The surface this nanobody covers is a patchwork of helix, strand and loop, where leucines and phenylalanines lie alongside charged side chains. It belongs to a polyhydroxyalkanoic acid system family protein from Pseudomonadota.

Target sequence: MPSIDIRRKHHHSLKEAKAAVKKTATAIGNKFGIESEWDGDTLHFERPGAHGRIHVTDKEVRVTAELGFLLGALKPMIEKEIQTHLDKGLA

Starting nanobody: QLQLVESGGGLVQAGGSLRLSCTASGSYVFMGWFRQGPGKEREFVAVIFIRSGLTYYVDSVKGRFTISRDNAKNTLYLQMNSLKSEDTAVYYCAADFLWRKHKEYWGKGTRVTVSS

The predicted pose of the binder on its target:
């Protein structure tokens, strides 16, 4: 299964980082039909063909996901979208 | 039962144009085109996200191919212009359906041959 593992260090508070992650998850979710739900400091997302999580600390955000075959073919686009939104949101 | 039916393939000279069609009903997140050339693995060509209308293309076809969808006719199109011999392949329509236990659906393919 194609997989994503993206890390981004940041200098924000945990609260600020979670807000940026929520914005990123909303933007990506709208594009790819993915819904998400928080469990503590981890944002979980699930749909047929993709599942994963975004773990947030006061120093780092880590996105991990497993993609099915069809969404896996879009992995470079999904990674670029994630990186772009995280870089902007965690600036 | 959801079914994907491609059409529009054929023989065309390099530099020519061809339009592929794929009829599919149902609710889905995106539809796309993939292709498999002789002795090669199936590769991504283009995708359109149905609700947003956003499109993405593999670099080798940008500026030459256009993906679109007619929602009223439940038909996906791939307009292929400035065709090259390297575009020779069987072209497959694919869809990611949101419901009915979300399975990847593929058409049987339509052959495109670009002669020099």
């Amino acid at each position: 299964m194609p997989s994503i593992d993206i890390r981004r260090k940041h200098h924000h508070s945990l609260k600020e980082a979670k807000a940026a992650v929520k914005k990123t998850a909303t933007a990506i979710g709208n594009k790819f039909g993915i819904e998400s739900e928080w469990d503590g400091d981890t944002l979980h997302f699930e749909r047929p063909g993709a599942h994963g999580r975004i773990h947030v600390t006061d120093k780092e955000v880590r996105v991990t996901a497993e993609l099915g075959f069809l969404l896996g073919a879009l992995k470079p686009m999904i990674e670029k979208e994630i990186q772009t939104h995280l870089d902007k949101g965690l600036a | 039962q959801l079914q994907l039916v491609e059409s529009g393939g054929g023989l065309v000279q390099a530099g020519g144009s061809l339009r592929l069609s794929c009829t599919a009903s149902g609710s889905y997140v995106f539809m796309g085109w993939f292709r498999q050339g002789p002795g090669k693995e199936r590769e991504f060509v283009a995708v359109i996200f149905i609700r947003s209308g956003l499109t993405y293309y593999v670099d080798s076809v940008k500026g030459r191919f256009t993906i679109s969808r007619d929602n009223a006719k439940n038909t996906l199109y791939l307009q292929m212009n400035s065709l090259k011999s390297e575009d020779t392949a069987v072209y497959y329509c694919a869809a990611d359906f949101l419901w009915r236990k979300h399975k990847e659906y593929w058409g049987k393919g339509t052959r495109v041959t670009v002669s020099s």

Every structure and binding effect here is inferred by computation, with nothing measured. Numbering runs sequentially along each chain rather than by an antibody scheme. Each design makes replacements in the parent sequence, the best binder so far, and is compared with it.

We begin with V29→Y in CDR1, the first binding loop. The starting nanobody cannot be placed reliably on the target, so the valine has no assignable contacts. Introduce the tyrosine and what you get is essentially no shift in predicted binding. Placement stays uncertain, leaving no contacts to interpret, and V29 remains.

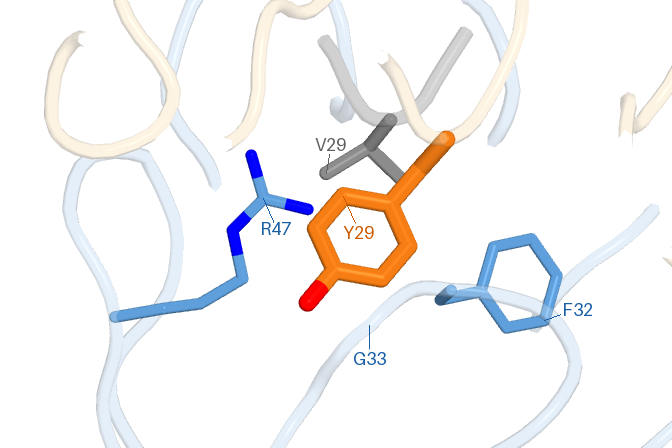
V29→Y near target F32, G33 and R47, with the old side chain gray, the new one orange and target residues blue. These views use one predicted model apiece and draw its polar contacts as dashes; the text counts only contacts that most of the models share.

F30→T + K101→R alters CDR1 and CDR3, again at residues with unknown partners. One would expect this variant to bind more tightly than the parent sequence. A credible complex emerges: T30 hydrogen-bonds to target R47 and rests against target L70, while R101 grazes target E46. Threonine's hydroxyl and methyl plausibly suit this half-polar, half-greasy spot, though neither replacement can claim the gain alone. Both are carried forward.

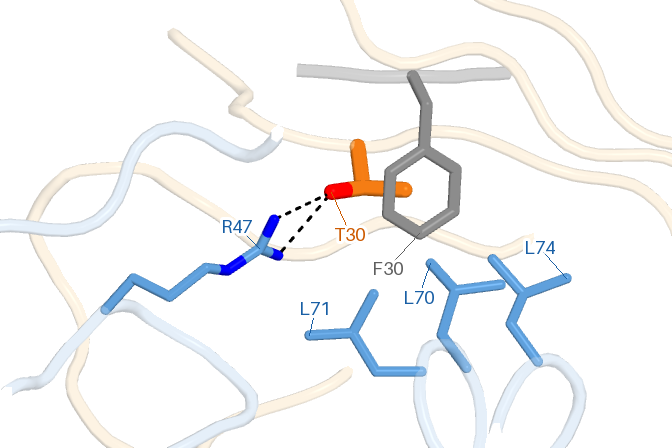
F30→T with target R47, L70, L71 and L74.

In CDR2, L54→Y replaces a leucine lying against target K31. The predicted verdict is strongly favorable. Tyrosine keeps that contact and adds target F32, probably because a flat ring can meet both the lysine's hydrocarbon stem and a neighboring aromatic. Y54 joins the parent sequence.

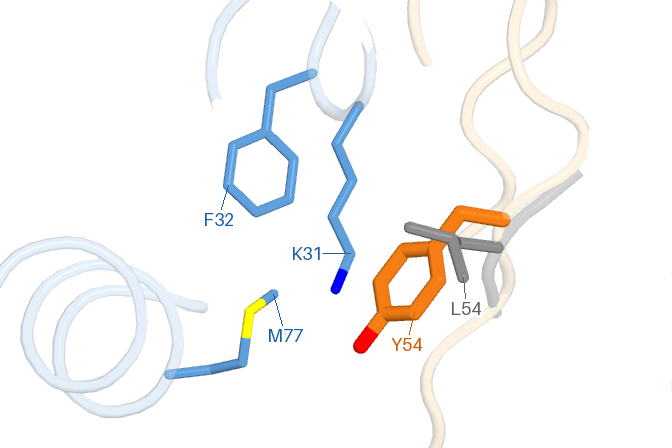
L54→Y with target K31, F32 and M77.

H102→W enlarges a CDR3 residue that touches target M1. Should it be made, recognition of the target is predicted to improve. The indole spreads over target M1, G49, A50, H51, E66, L67 and G68. Binder R101 gains a main-chain hydrogen bond with the backbone of target G49, although binder F44 leaves target A73. The glycines likely leave a shallow surface where a broad ring can settle. W102 is kept.

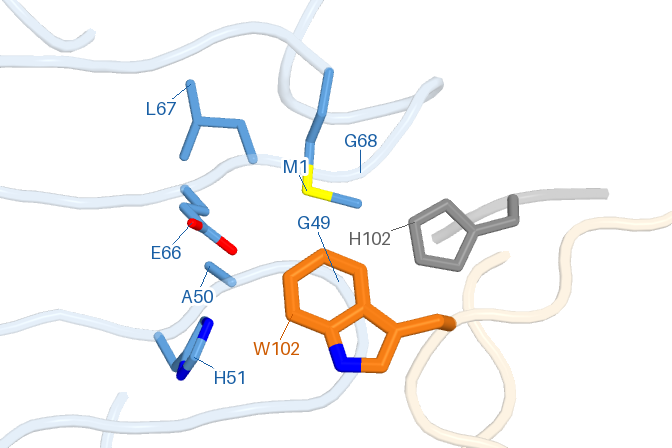
H102→W, with the old binder overlaid on the new pose, among target M1, G49 to H51 and E66 to G68.

F49→W + R51→Y changes CDR2, where F49 nestles among target F32, L71 and L74, and R51 brushes target E35. Computed for this pair: much weaker binding. No dependable complex remains. Tryptophan may overfill the hydrophobic site, but we cannot separate the two effects. The parent sequence stands.

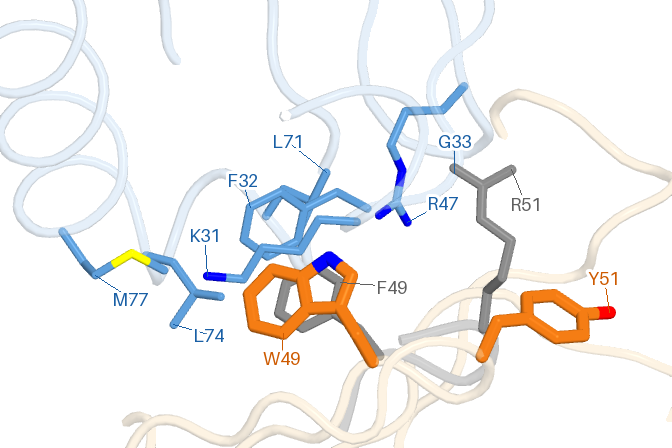
F49→W + R51→Y near target residues including F32, L71 and L74.

F97→L trims a CDR3 side chain that only skims target P48. Introduce it and you get a decline in predicted binding. Leucine skims the same proline, so the contacts do not explain the loss. Perhaps the ring supports the loop's own shape. F97 stays.

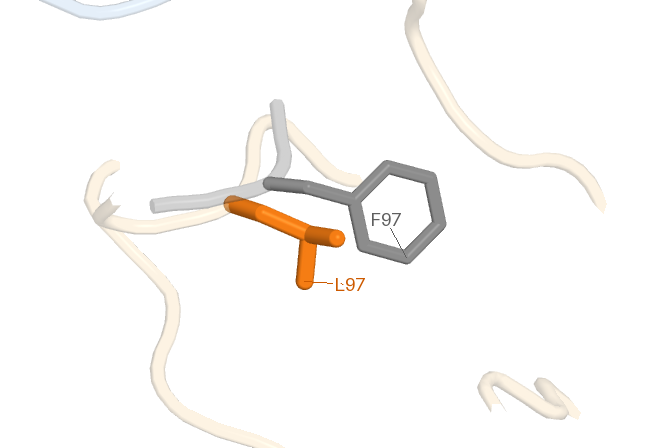
F97→L, with no target residue close enough to draw.

Consider S52→R + L98→I. In CDR2, S52 sits against target K31 and hydrogen-bonds to its backbone; in CDR3, L98 just reaches target P48. One would expect this variant to bind far more weakly. Arginine lies against target N30 without the hydrogen bond, and binder Y54 loses target F32, while isoleucine makes the same faint contact as leucine. Disruption by the long arginine is a reasonable but unproven explanation. Neither is kept.

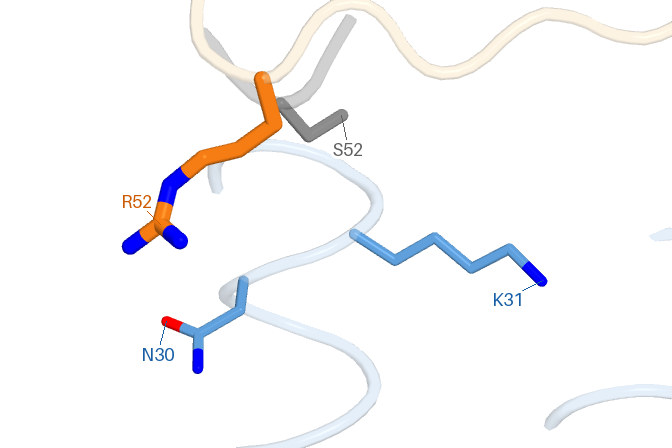
S52→R with target N30 and K31.

W102→V puts a small branched residue where the indole covers the patch around target G49 and G68. The computed verdict is unfavorable. Valine meets only target F69. Binder R101 loses its backbone bond to target G49 and binder E104 leaves target F69, although binder F44 regains target A73. This supports the idea that the patch needs a broad side chain, and W102 stays.

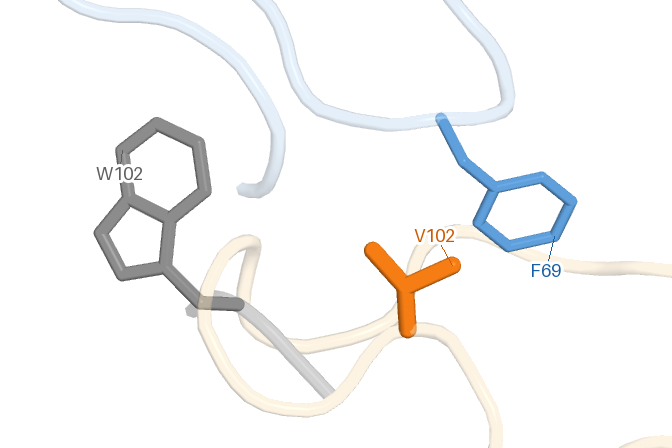
W102→V, with the old binder overlaid on the new pose, beside target F69.

R51→S + W99→R replaces the CDR2 arginine that brushes target E35 and a CDR3 tryptophan with no lasting target contact. Should both be made, modelled recognition improves. S51 hydrogen-bonds to the backbone of target N30 and G33, while R99 finds no steady partner either. A short hydroxyl side chain seems well suited to approaching exposed backbone, but an indirect contribution from R99 is possible. Both enter the parent sequence.

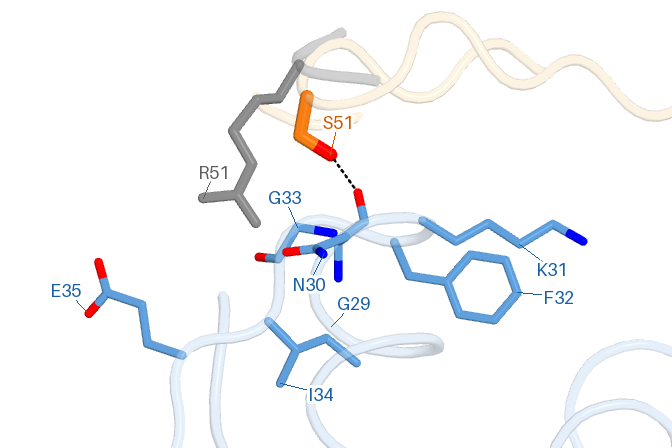
R51→S along the target stretch from G29 to E35.

A95→L + D96→S acts near the start of CDR3. A95 lightly touches target F69 and L70, while D96 forms a salt bridge with target R47 and presses against target P48 and L70. The computation gives much weaker binding. Serine hydrogen-bonds to target R47 but cannot pair with its charge, and leucine only grazes target L70. Despite new contacts from binder F44 and E104, binder S51 loses target G33 and binder R101 loses target P48. Lost charge, added bulk or both may be responsible, and the pair is dropped.

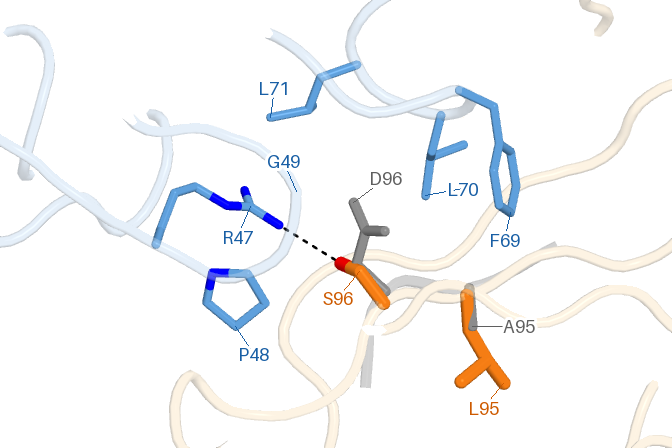
A95→L + D96→S with target R47 to G49 and F69 to L71.

Y54→F removes the hydroxyl from the CDR2 ring lying on target K31 and F32. Make this replacement and predicted binding hardly shifts. Phenylalanine keeps both partners and adds target M77, suggesting that the earlier gain over leucine comes from the ring rather than the hydroxyl. The parent sequence retains Y54.

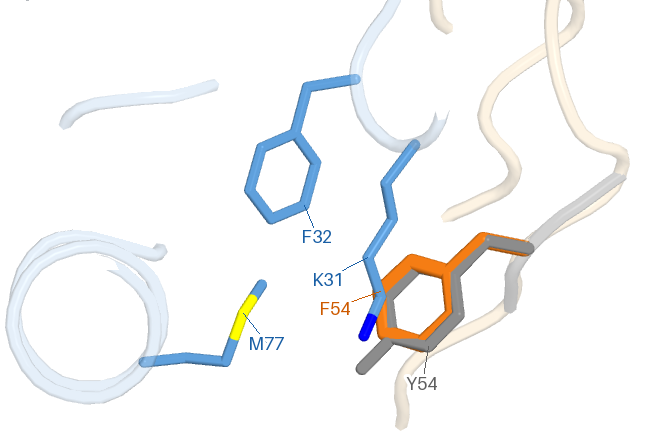
Y54→F with target K31, F32 and M77.

L98→W enlarges the CDR3 leucine at the fringe of target P48. We would expect this design to bind far more weakly than the parent sequence. Tryptophan covers target E46, R47 and P48, but binder R101 loses its salt bridge to that glutamate and its contact with the proline, and binder S51 loses its bond to target G33. The new packing apparently displaces more valuable polar interactions, so L98 remains.

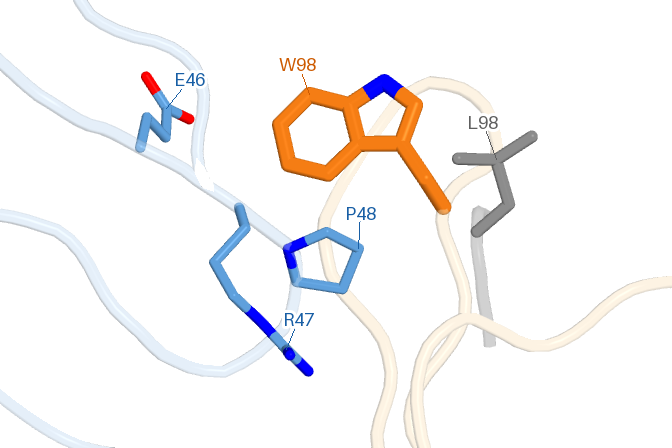
L98→W with target E46, R47 and P48.

S52→T + D96→N adds a methyl to the serine bonded to the backbone of target K31 and neutralizes the aspartate paired with target R47. The predicted verdict is strongly unfavorable. Threonine preserves the serine's contacts, whereas asparagine only skims target R47 and its surroundings. Some contacts form elsewhere, but binder T30, S51 and A94 lose target L70, G33 and F69, respectively. The missing charge is the likelier cause, though it is not tested alone. Neither replacement is kept.

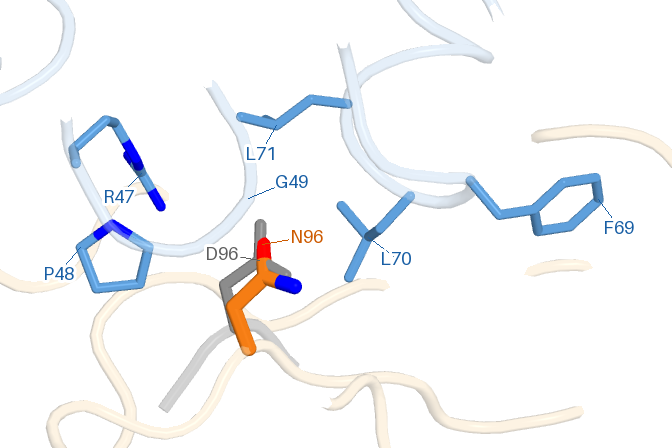
D96→N with target R47 to G49 and F69 to L71.

F49→W + A95→F enlarges both the CDR2 ring among target F32, L71 and L74 and the CDR3 alanine beside target F69 and L70. Computed for this design: much weaker binding. Tryptophan keeps the old partners and adds target M77, while F95 merely brushes target L70. Binder F44 and R101 gain some packing, yet R101 leaves target P48 and binder S51 loses its bond to target G33. Extra bulk at either site may nudge the nanobody out of register. The parent sequence is unchanged.

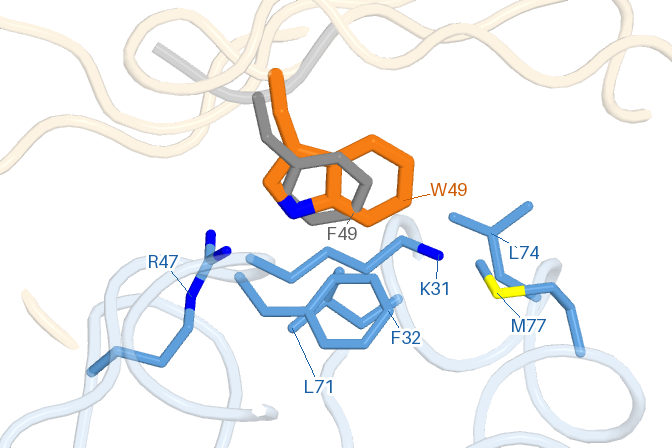
F49→W among target residues including F32, L71, L74 and M77.

Y56→R + D96→F replaces a tyrosine at the edge of CDR2, resting on target L74 and M77, and the aspartate bridging to target R47. Should both be made, recognition is predicted to deteriorate sharply. The nanobody no longer has a trustworthy placement. A charge facing hydrophobic residues and a hydrophobe facing a charge could each be to blame, and both are discarded.

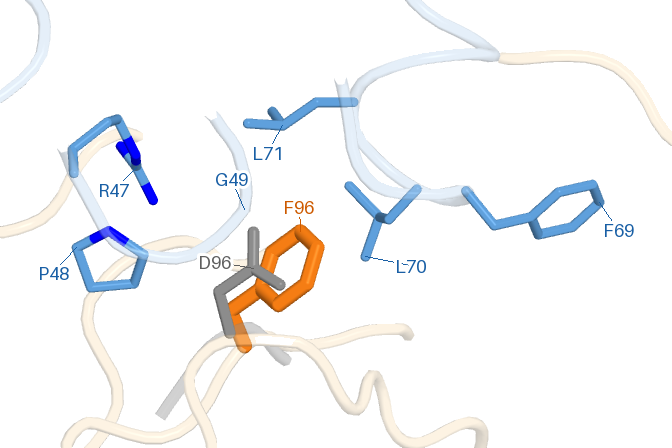
D96→F near target R47 to G49 and F69 to L71.

Y56→S removes that same ring from target L74 and M77, with no accompanying replacement. Introduce it and you get a decline in modelled binding. Serine makes no lasting target contact. Binder Y54 picks up target M77, but apparently cannot make up for the lost hydrophobic cover. Y56 stays.

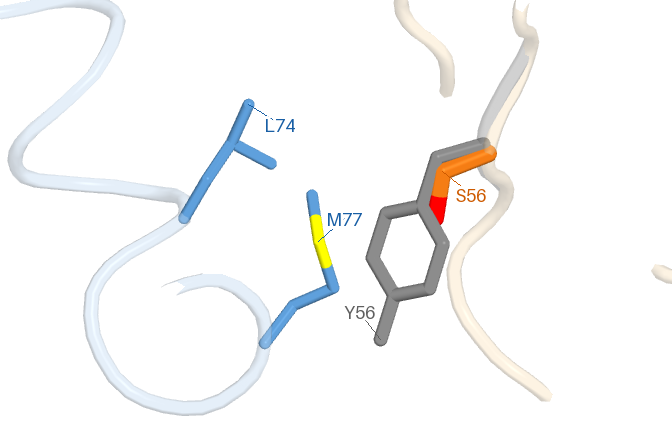
Y56→S with target L74 and M77.

The best design overall carries F30→T + R51→S + L54→Y + W99→R + K101→R + H102→W. Its interface is confidently modelled, and it is predicted to bind far better than the starting nanobody.

Final sequence: QLQLVESGGGLVQAGGSLRLSCTASGSYVTMGWFRQGPGKEREFVAVIFISSGYTYYVDSVKGRFTISRDNAKNTLYLQMNSLKSEDTAVYYCAADFLRRRWKEYWGKGTRVTVSS

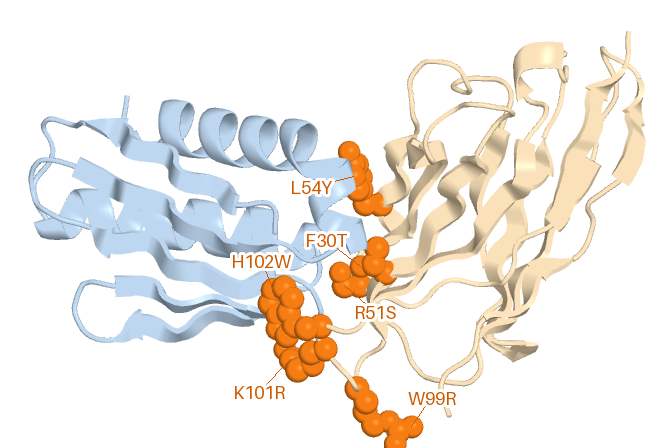
The whole final complex, with the target pale blue, the binder pale orange and side chains that differ from the start as orange spheres.

What does this target want from a binder? The predictions favor aromatic rings on its nonpolar surfaces: tyrosine or phenylalanine at binder position 54 against target K31 and F32, Y56 over target L74 and M77, F49 among target F32, L71 and L74, and a broad W102 across the patch around target G49 and G68. Binder F34, F44, V47 and W106 add framework packing along the helical stretch from target F69 to L74.

They also favor closely fitted polar groups. Binder D96 and T30 engage target R47, binder R101 pairs with target E46, and the small serines at binder positions 51 and 52 reach the backbone of target N30, K31 and G33.

The predictions discourage shrinking binder Y56, F97 or W102, or putting tryptophan at position 98. Removing the charge at binder position 96, enlarging 49 or 95, and placing arginine at 52 also look costly, although that evidence comes only from paired replacements. Added bulk appears to help only where it leaves the salt bridges and backbone hydrogen bonds intact.